Biochemist: The target is sporulation protein YqfC from Eubacteriales: MKKNKTKNILIKSIKKGLTEGIELPNEIVLNIPLITIIGKNKIVIENFKNIVQYSNENIKVNTSCGIFEIVGKSLFLKELNKNKILIKGILKQFEFM

The starting nanobody, numbered sequentially along its chain: QVQLVESGGGLVQAGGSLRLSCAASGSISSLLQMGWYRQAPGKERELVAAINLGSGVTYYADSVKGRFTISRDNAKNTVYLQMNSLKPEDTAVYYCAAFDLRDNRFYWGQGTQVTVSS

Co-folded model of the target and the binder:
């Protein structure tokens, strides 16, 4: 399984959050998902629409940028607040569909 | 709607055991995950243990592995947290939570206090 897609998504998400967060209008910040990937075992998703699929191997999250898919093992959801979830588990692949 | 009712909290000496129960009622057919969170004063809420209601696969925070066990009854509408070898740092309000796919939200119980004295 190739990791190039996963690495590219992570780098983009970090750069976009850091580069654009200082002076972005509130409407843009609130409407765009902020996805933070921490190591190989945690993904935080903020400003998502809804969860459309959940299993221990596959989670799909609907966002304004499309469906974000997470593939892994022993995936579990943790609610951080109403607009912010944490996905824990063994992360293998993630991408926008 | 889903209602969650916790029970089993209390005061216990370090090294002791408690068993928490969480009974789910209401429209529970689409619950996919149940688990236990805890929150000590001045600290963030921490996911302690969870179980996938379909597969039975479990999750434990590192701080409780080997000491705590999550399980469910045969009816699959009650989950338990067996807490062994309790330490003062386990002192917190323990909350039952369930994720419902149909409603696309977490439901929460009111919490039960666990106090571990040294």
């Amino acid at each position: 399984m190739k990791k190039n897609k996963t690495k590219n998504i992570l780098i983009k998400s970090i750069k976009k959050g850091l580069t654009e967060g200082i002076e972005l209008p509130n409407e843009i910040v609130l409407n765009i998902p902020l996805i933070t990937i921490i190591g190989k075992n945690k993904i935080v998703i903020e400003n998502f629409k809804n969860i459309v699929q959940y299993s221990n191997e596959n989670i799909k999250v609907n966002t304004s940028c499309g469906i974000f898919e997470i593939v892994g093992k022993s995936l579990f959801l943790k609610e951080l607040n109403k607009n912010k979830i944490l996905i824990k588990g063994i992360l293998k692949q993630f991408e926008f569909m | 709607q889903v209602q969650l009712v916790e029970s089993g909290g209390g005061l216990v000496q370090a090294g002791g055991s408690l068993r928490l129960s969480c009974a789910a009622s209401g429209s529970i057919s689409s619950l996919l995950q149940m688990g236990w969170y805890r929150q000590a004063p001045g600290k963030e809420r921490e996911l302690v243990a969870a179980i996938n209601l379909g597969s039975g696969v479990t999750y434990y925070a590192d701080s409780v592995k080997g000491r705590f066990t999550i399980s469910r009854d045969n009816a699959k509408n009650t989950v338990y947290l067996q807490m062994n070898s309790l330490k003062p740092e386990d002192t917190a309000v323990y909350y039952c939570a369930a994720f419902d796919l149909r409603d696309n939200r977490f439901y929460w119980g009111q919490g039960t206090q666990v106090t571990v004295s040294s």

Structural biologist: All the structures and binding effects here are inferred by computation, not observed.

Biochemist: The first candidate is V57N, in the binder's CDR2, where the valine rests against target N56 and F76. How does it fare?

Structural biologist: It ranks far worse than the starting design, which remains the running best. No reliable binding arrangement emerges. Asparagine probably makes a poor substitute for a nonpolar branch beside an aromatic ring.

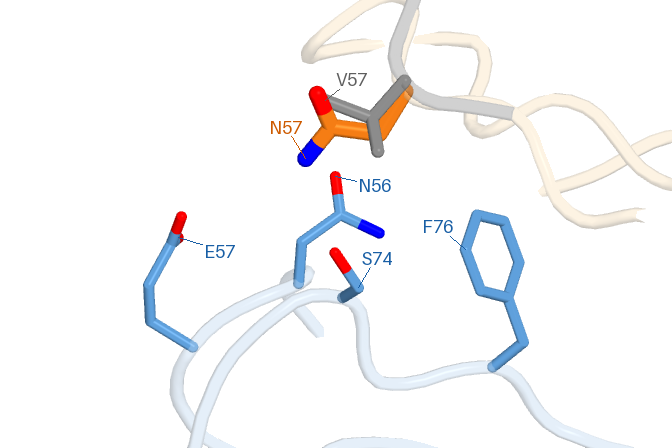
V57N overlaid on the earlier pose near target N56, E57, S74 and F76, with the old side chain gray, the new one orange and target residues blue. Throughout, dashed lines are the polar contacts of just the one model drawn; only those that persist from model to model count as bonds in the text.

Biochemist: What about Y59D, also in CDR2? The tyrosine touches target F76 and K88 and hydrogen-bonds to the lysine.

Structural biologist: The modelled interface improves, making this the running best. Aspartate keeps both neighbours and forms a salt bridge with K88. Pairing opposite charges likely offers more than the neutral hydrogen bond does.

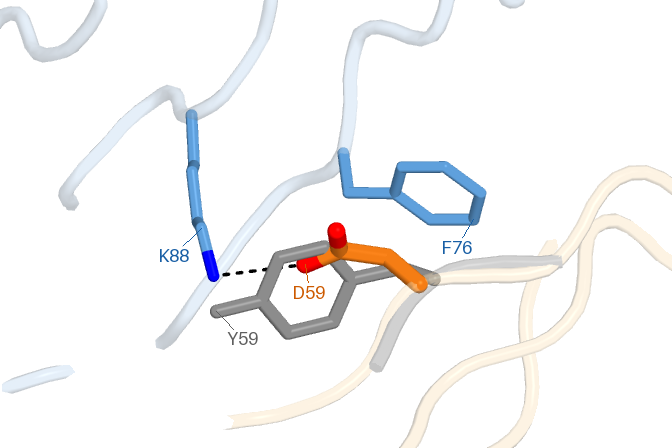
Y59D with target F76 and K88.

Biochemist: In CDR3, F106 lies against target L77, K78 and E79. What does F106L do?

Structural biologist: It ranks far better and is carried forward alongside Y59D. Leucine contacts target L77 and L80, while binder F99 gains target Y54 and L80. Binder Y37 shifts its hydrogen bond from the backbone of target E79 to that of K78 and stops packing against K78. Binder D59 loses its packing with K88 but keeps the salt bridge. The smaller hydrophobic side chain may let the nonpolar surfaces settle together more closely.

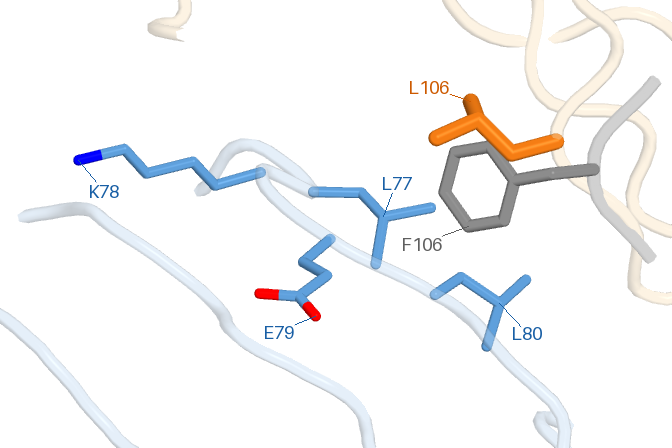
F106L with target L77, K78, E79 and L80.

Biochemist: L101, in the same loop, touches target I51. How does L101Q compare?

Structural biologist: The candidate ranks far worse, with no dependable placement on the target, so leucine stays. Isoleucine offers no side-chain hydrogen bonds, and a polar amide presumably pays to shed water there for little return.

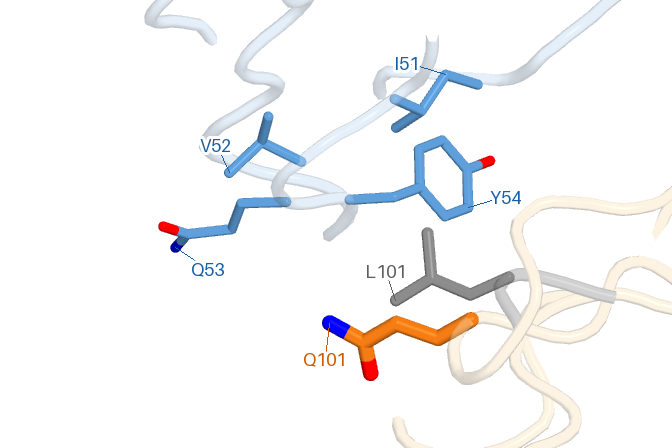
L101Q with target I51, V52, Q53 and Y54.

Biochemist: Take D59W. The aspartate touches target F76 and pairs with K88.

Structural biologist: That ranks worse, and D59 is retained. Tryptophan still meets F76, but the salt bridge disappears. Since aspartate outranks both tyrosine and tryptophan, charge appears to matter more here than aromatic surface.

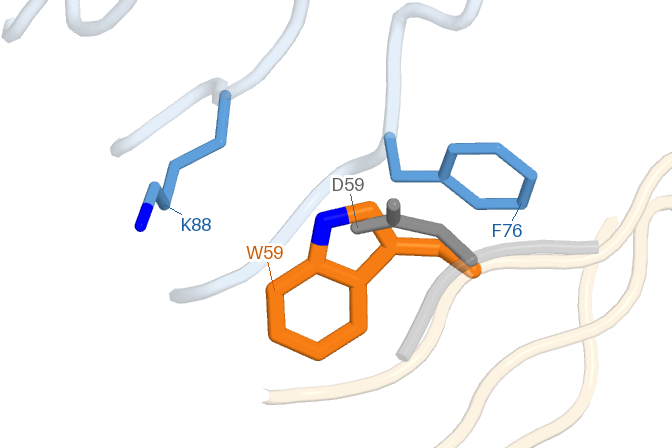
D59W with target F76 and K88.

Biochemist: CDR3's N104 sits against target N50 and I51 and hydrogen-bonds to the I51 backbone. What happens with N104E?

Structural biologist: The modelled interface deteriorates sharply and the binding arrangement becomes uncertain, so the substitution is dropped. Glutamate is longer and, when charged, cannot donate a hydrogen bond, which may spoil the fit to that backbone.

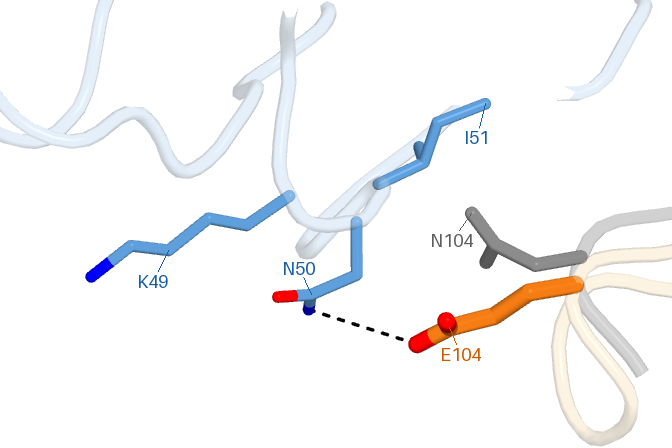
N104E with target K49, N50 and I51.

Biochemist: And S55N in CDR2, where the serine hydrogen-bonds to target N56?

Structural biologist: It falls far below the running best, and the prediction cannot place it with confidence. Serine stays. Asparagine can also form hydrogen bonds, so I suspect the site needs the hydroxyl's small size and short reach.

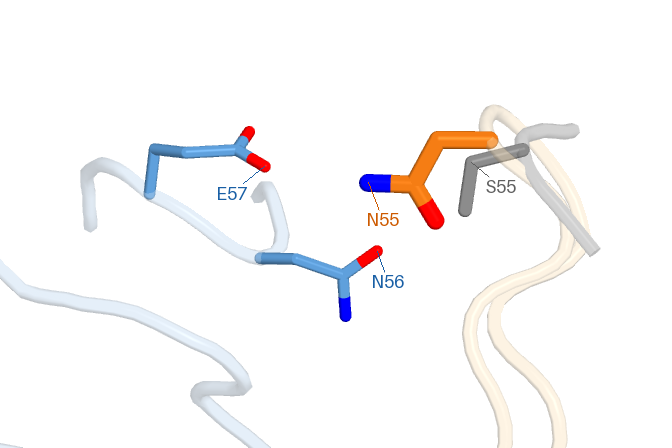
S55N overlaid on the earlier pose near target N56 and E57.

Biochemist: T58, in CDR2, only grazes target F76. Does T58E change anything?

Structural biologist: The ranking is essentially unchanged, and threonine is kept. Glutamate makes the same glancing contact, suggesting that its charge finds no useful partner.

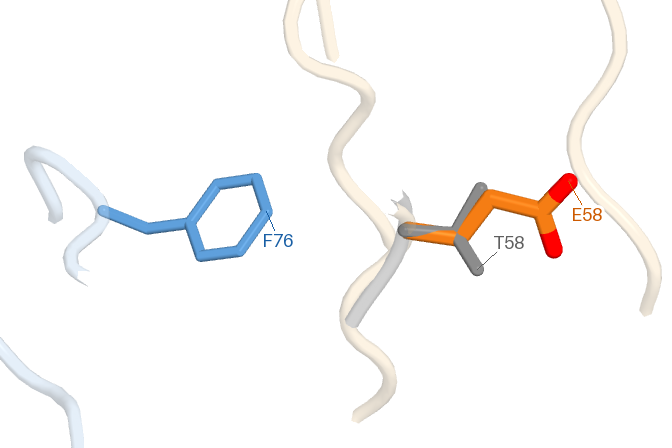
T58E with target F76.

Biochemist: How about N104G, replacing the asparagine that touches target N50 and I51 and bonds to the latter's backbone?

Structural biologist: It ranks far worse, yields no trustworthy complex and is set aside. Glycine has no side chain to make those contacts and may loosen the loop too. Glutamate's added charge is therefore unlikely to be the whole story at this position.

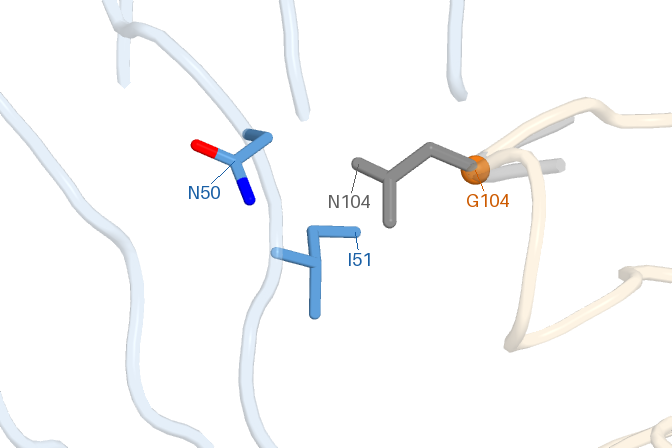
N104G overlaid on the earlier pose near target N50 and I51.

Biochemist: Binder L106 nestles against target L77 and L80. What comes of L106S?

Structural biologist: A large drop in rank, with no convincing pose, so L106 remains. Serine is probably too small and polar to cover two leucines. Together with the phenylalanine result, this points to a hydrophobic side chain of intermediate size.

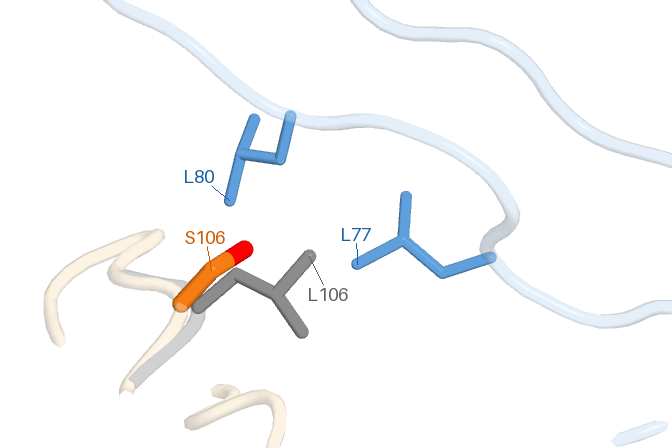
L106S overlaid on the earlier pose near target L77 and L80.

Biochemist: What does T58V make of the threonine's light contact with target F76?

Structural biologist: It ranks about level with the running best, which stands. Valine brushes F76 just as lightly. It has nearly threonine's shape, so the hydroxyl seems dispensable.

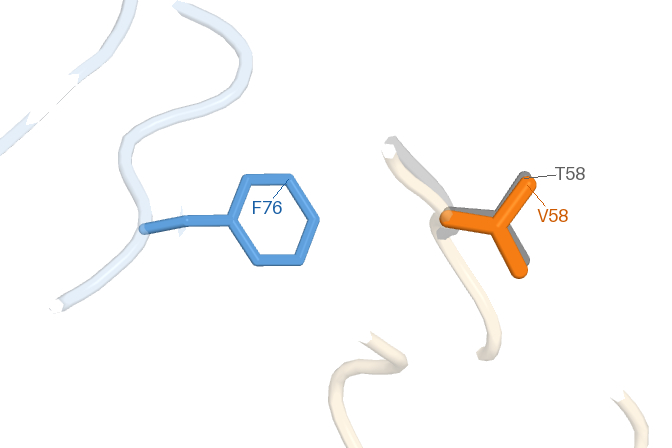
T58V with target F76.

Biochemist: In CDR1, Q33 contacts target Y54, F76 and L77, hydrogen-bonding to Y54 and the L77 backbone. How does Q33N do?

Structural biologist: The modelled interface deteriorates badly, leaving the binder's position unresolved, and glutamine is kept. Asparagine has the same amide on a chain one carbon shorter, plausibly too short to reach both hydrogen-bond partners.

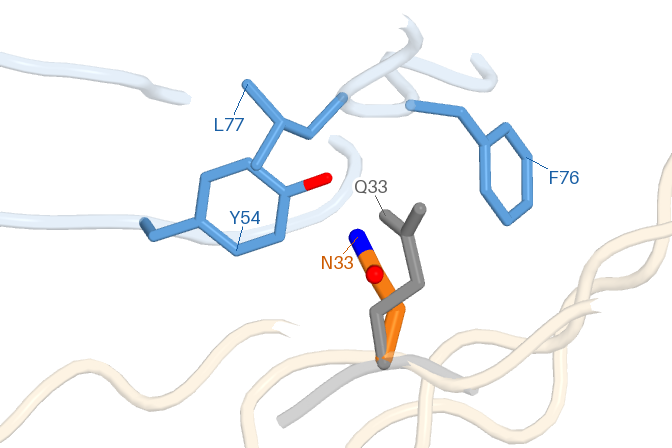
Q33N overlaid on the earlier pose near target Y54, F76 and L77.

Biochemist: Consider T58F, again replacing the threonine that skims target F76.

Structural biologist: This candidate ranks far worse and is not adopted. The ring still scarcely meets F76, and binder Y37 regains packing against target K78. Those contacts don't explain the drop.

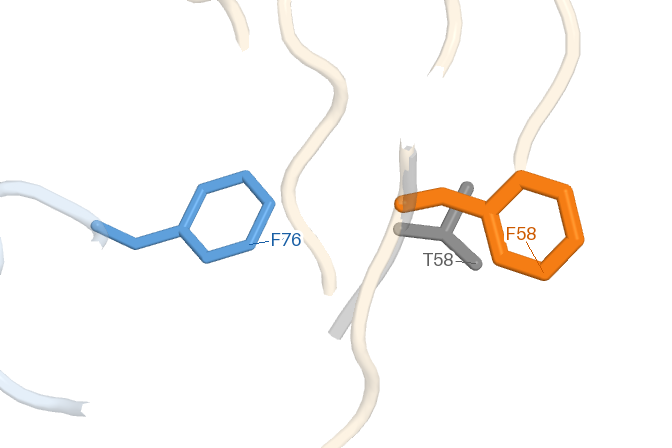
T58F with target F76.

Biochemist: And T58W, at that same marginal contact with target F76?

Structural biologist: It too ranks far worse, this time without a credible pose, so threonine stays. Glutamate and valine are tolerated while both aromatics fare poorly. Perhaps bulky rings disturb the binder's own structure between V57 and D59, which both contact the target.

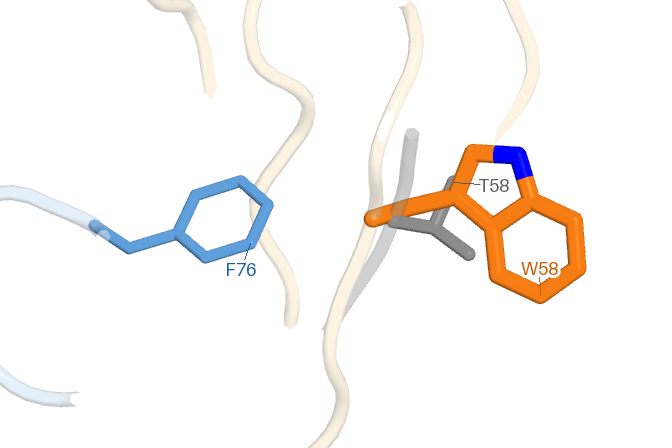
T58W overlaid on the earlier pose near target F76.

Biochemist: CDR1's L32 leans on target Y54. What is the result of L32M?

Structural biologist: It ranks better and joins Y59D/F106L in the running best. Methionine keeps the Y54 contact, while binder N52 loses its hydrogen bond to target N56. The contacts alone don't account for the gain, though a flexible, sulfur-containing chain may fit the ring more comfortably.

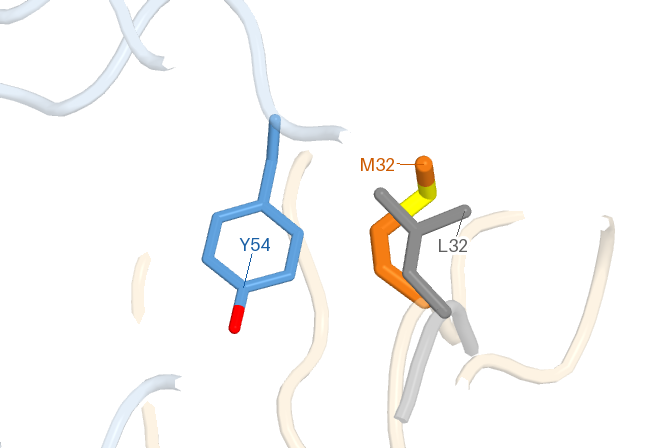
L32M with target Y54.

Biochemist: What about N104Y? The asparagine still touches target N50 and I51 and bonds to the I51 backbone.

Structural biologist: The modelled interface deteriorates markedly, and N104 is retained. Tyrosine touches both residues but loses the backbone hydrogen bond. Elsewhere, binder N52 recovers its bond to target N56, and binder Q33 loses contact with target F76. All three replacements suggest that this site depends on a short amide positioned against the backbone.

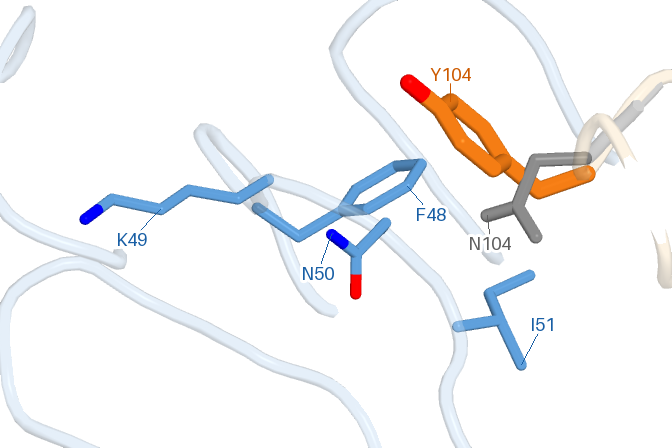
N104Y with target F48, K49, N50 and I51.

Biochemist: Which design is best overall?

Structural biologist: L32M/Y59D/F106L, which ranks far better than the start and has a confidently predicted interface: QVQLVESGGGLVQAGGSLRLSCAASGSISSLMQMGWYRQAPGKERELVAAINLGSGVTDYADSVKGRFTISRDNAKNTVYLQMNSLKPEDTAVYYCAAFDLRDNRLYWGQGTQVTVSS

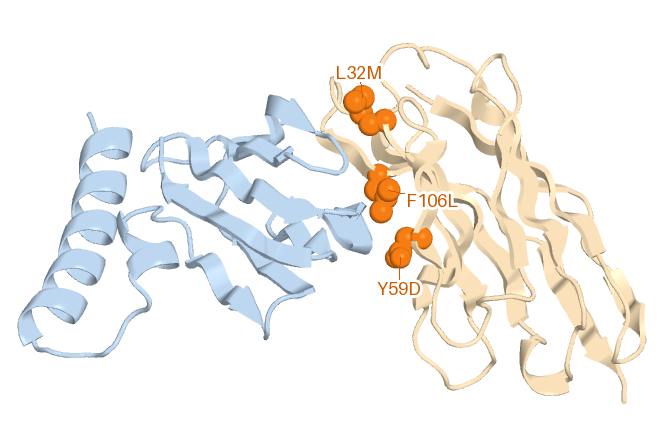
The final complex, with the target pale blue, the binder pale orange and side chains that differ from the start as orange spheres.

Biochemist: So what does this target want from a binder?

Structural biologist: The predictions favor hydrophobic cover over the strand residues I51, Y54, F76, L77 and L80. On the binder, that means methionine at 32, valine at 57 and leucines at 101 and 106. Binder F99 spans four of those target residues, although no candidate tests it.

They also favor precisely sized polar groups: glutamine at 33 for target Y54 and the L77 backbone, asparagine at 104 for the I51 backbone, serine at 55 for N56, and aspartate at 59 to pair with K88.

They disfavor polar replacements at binder positions 57, 101 and 106, aromatics in place of D59 or L106, and even modest changes of reach at 33 and 55. Position 58 accepts glutamate or valine without predicted benefit, but large rings are best avoided there, despite how little it touches the target.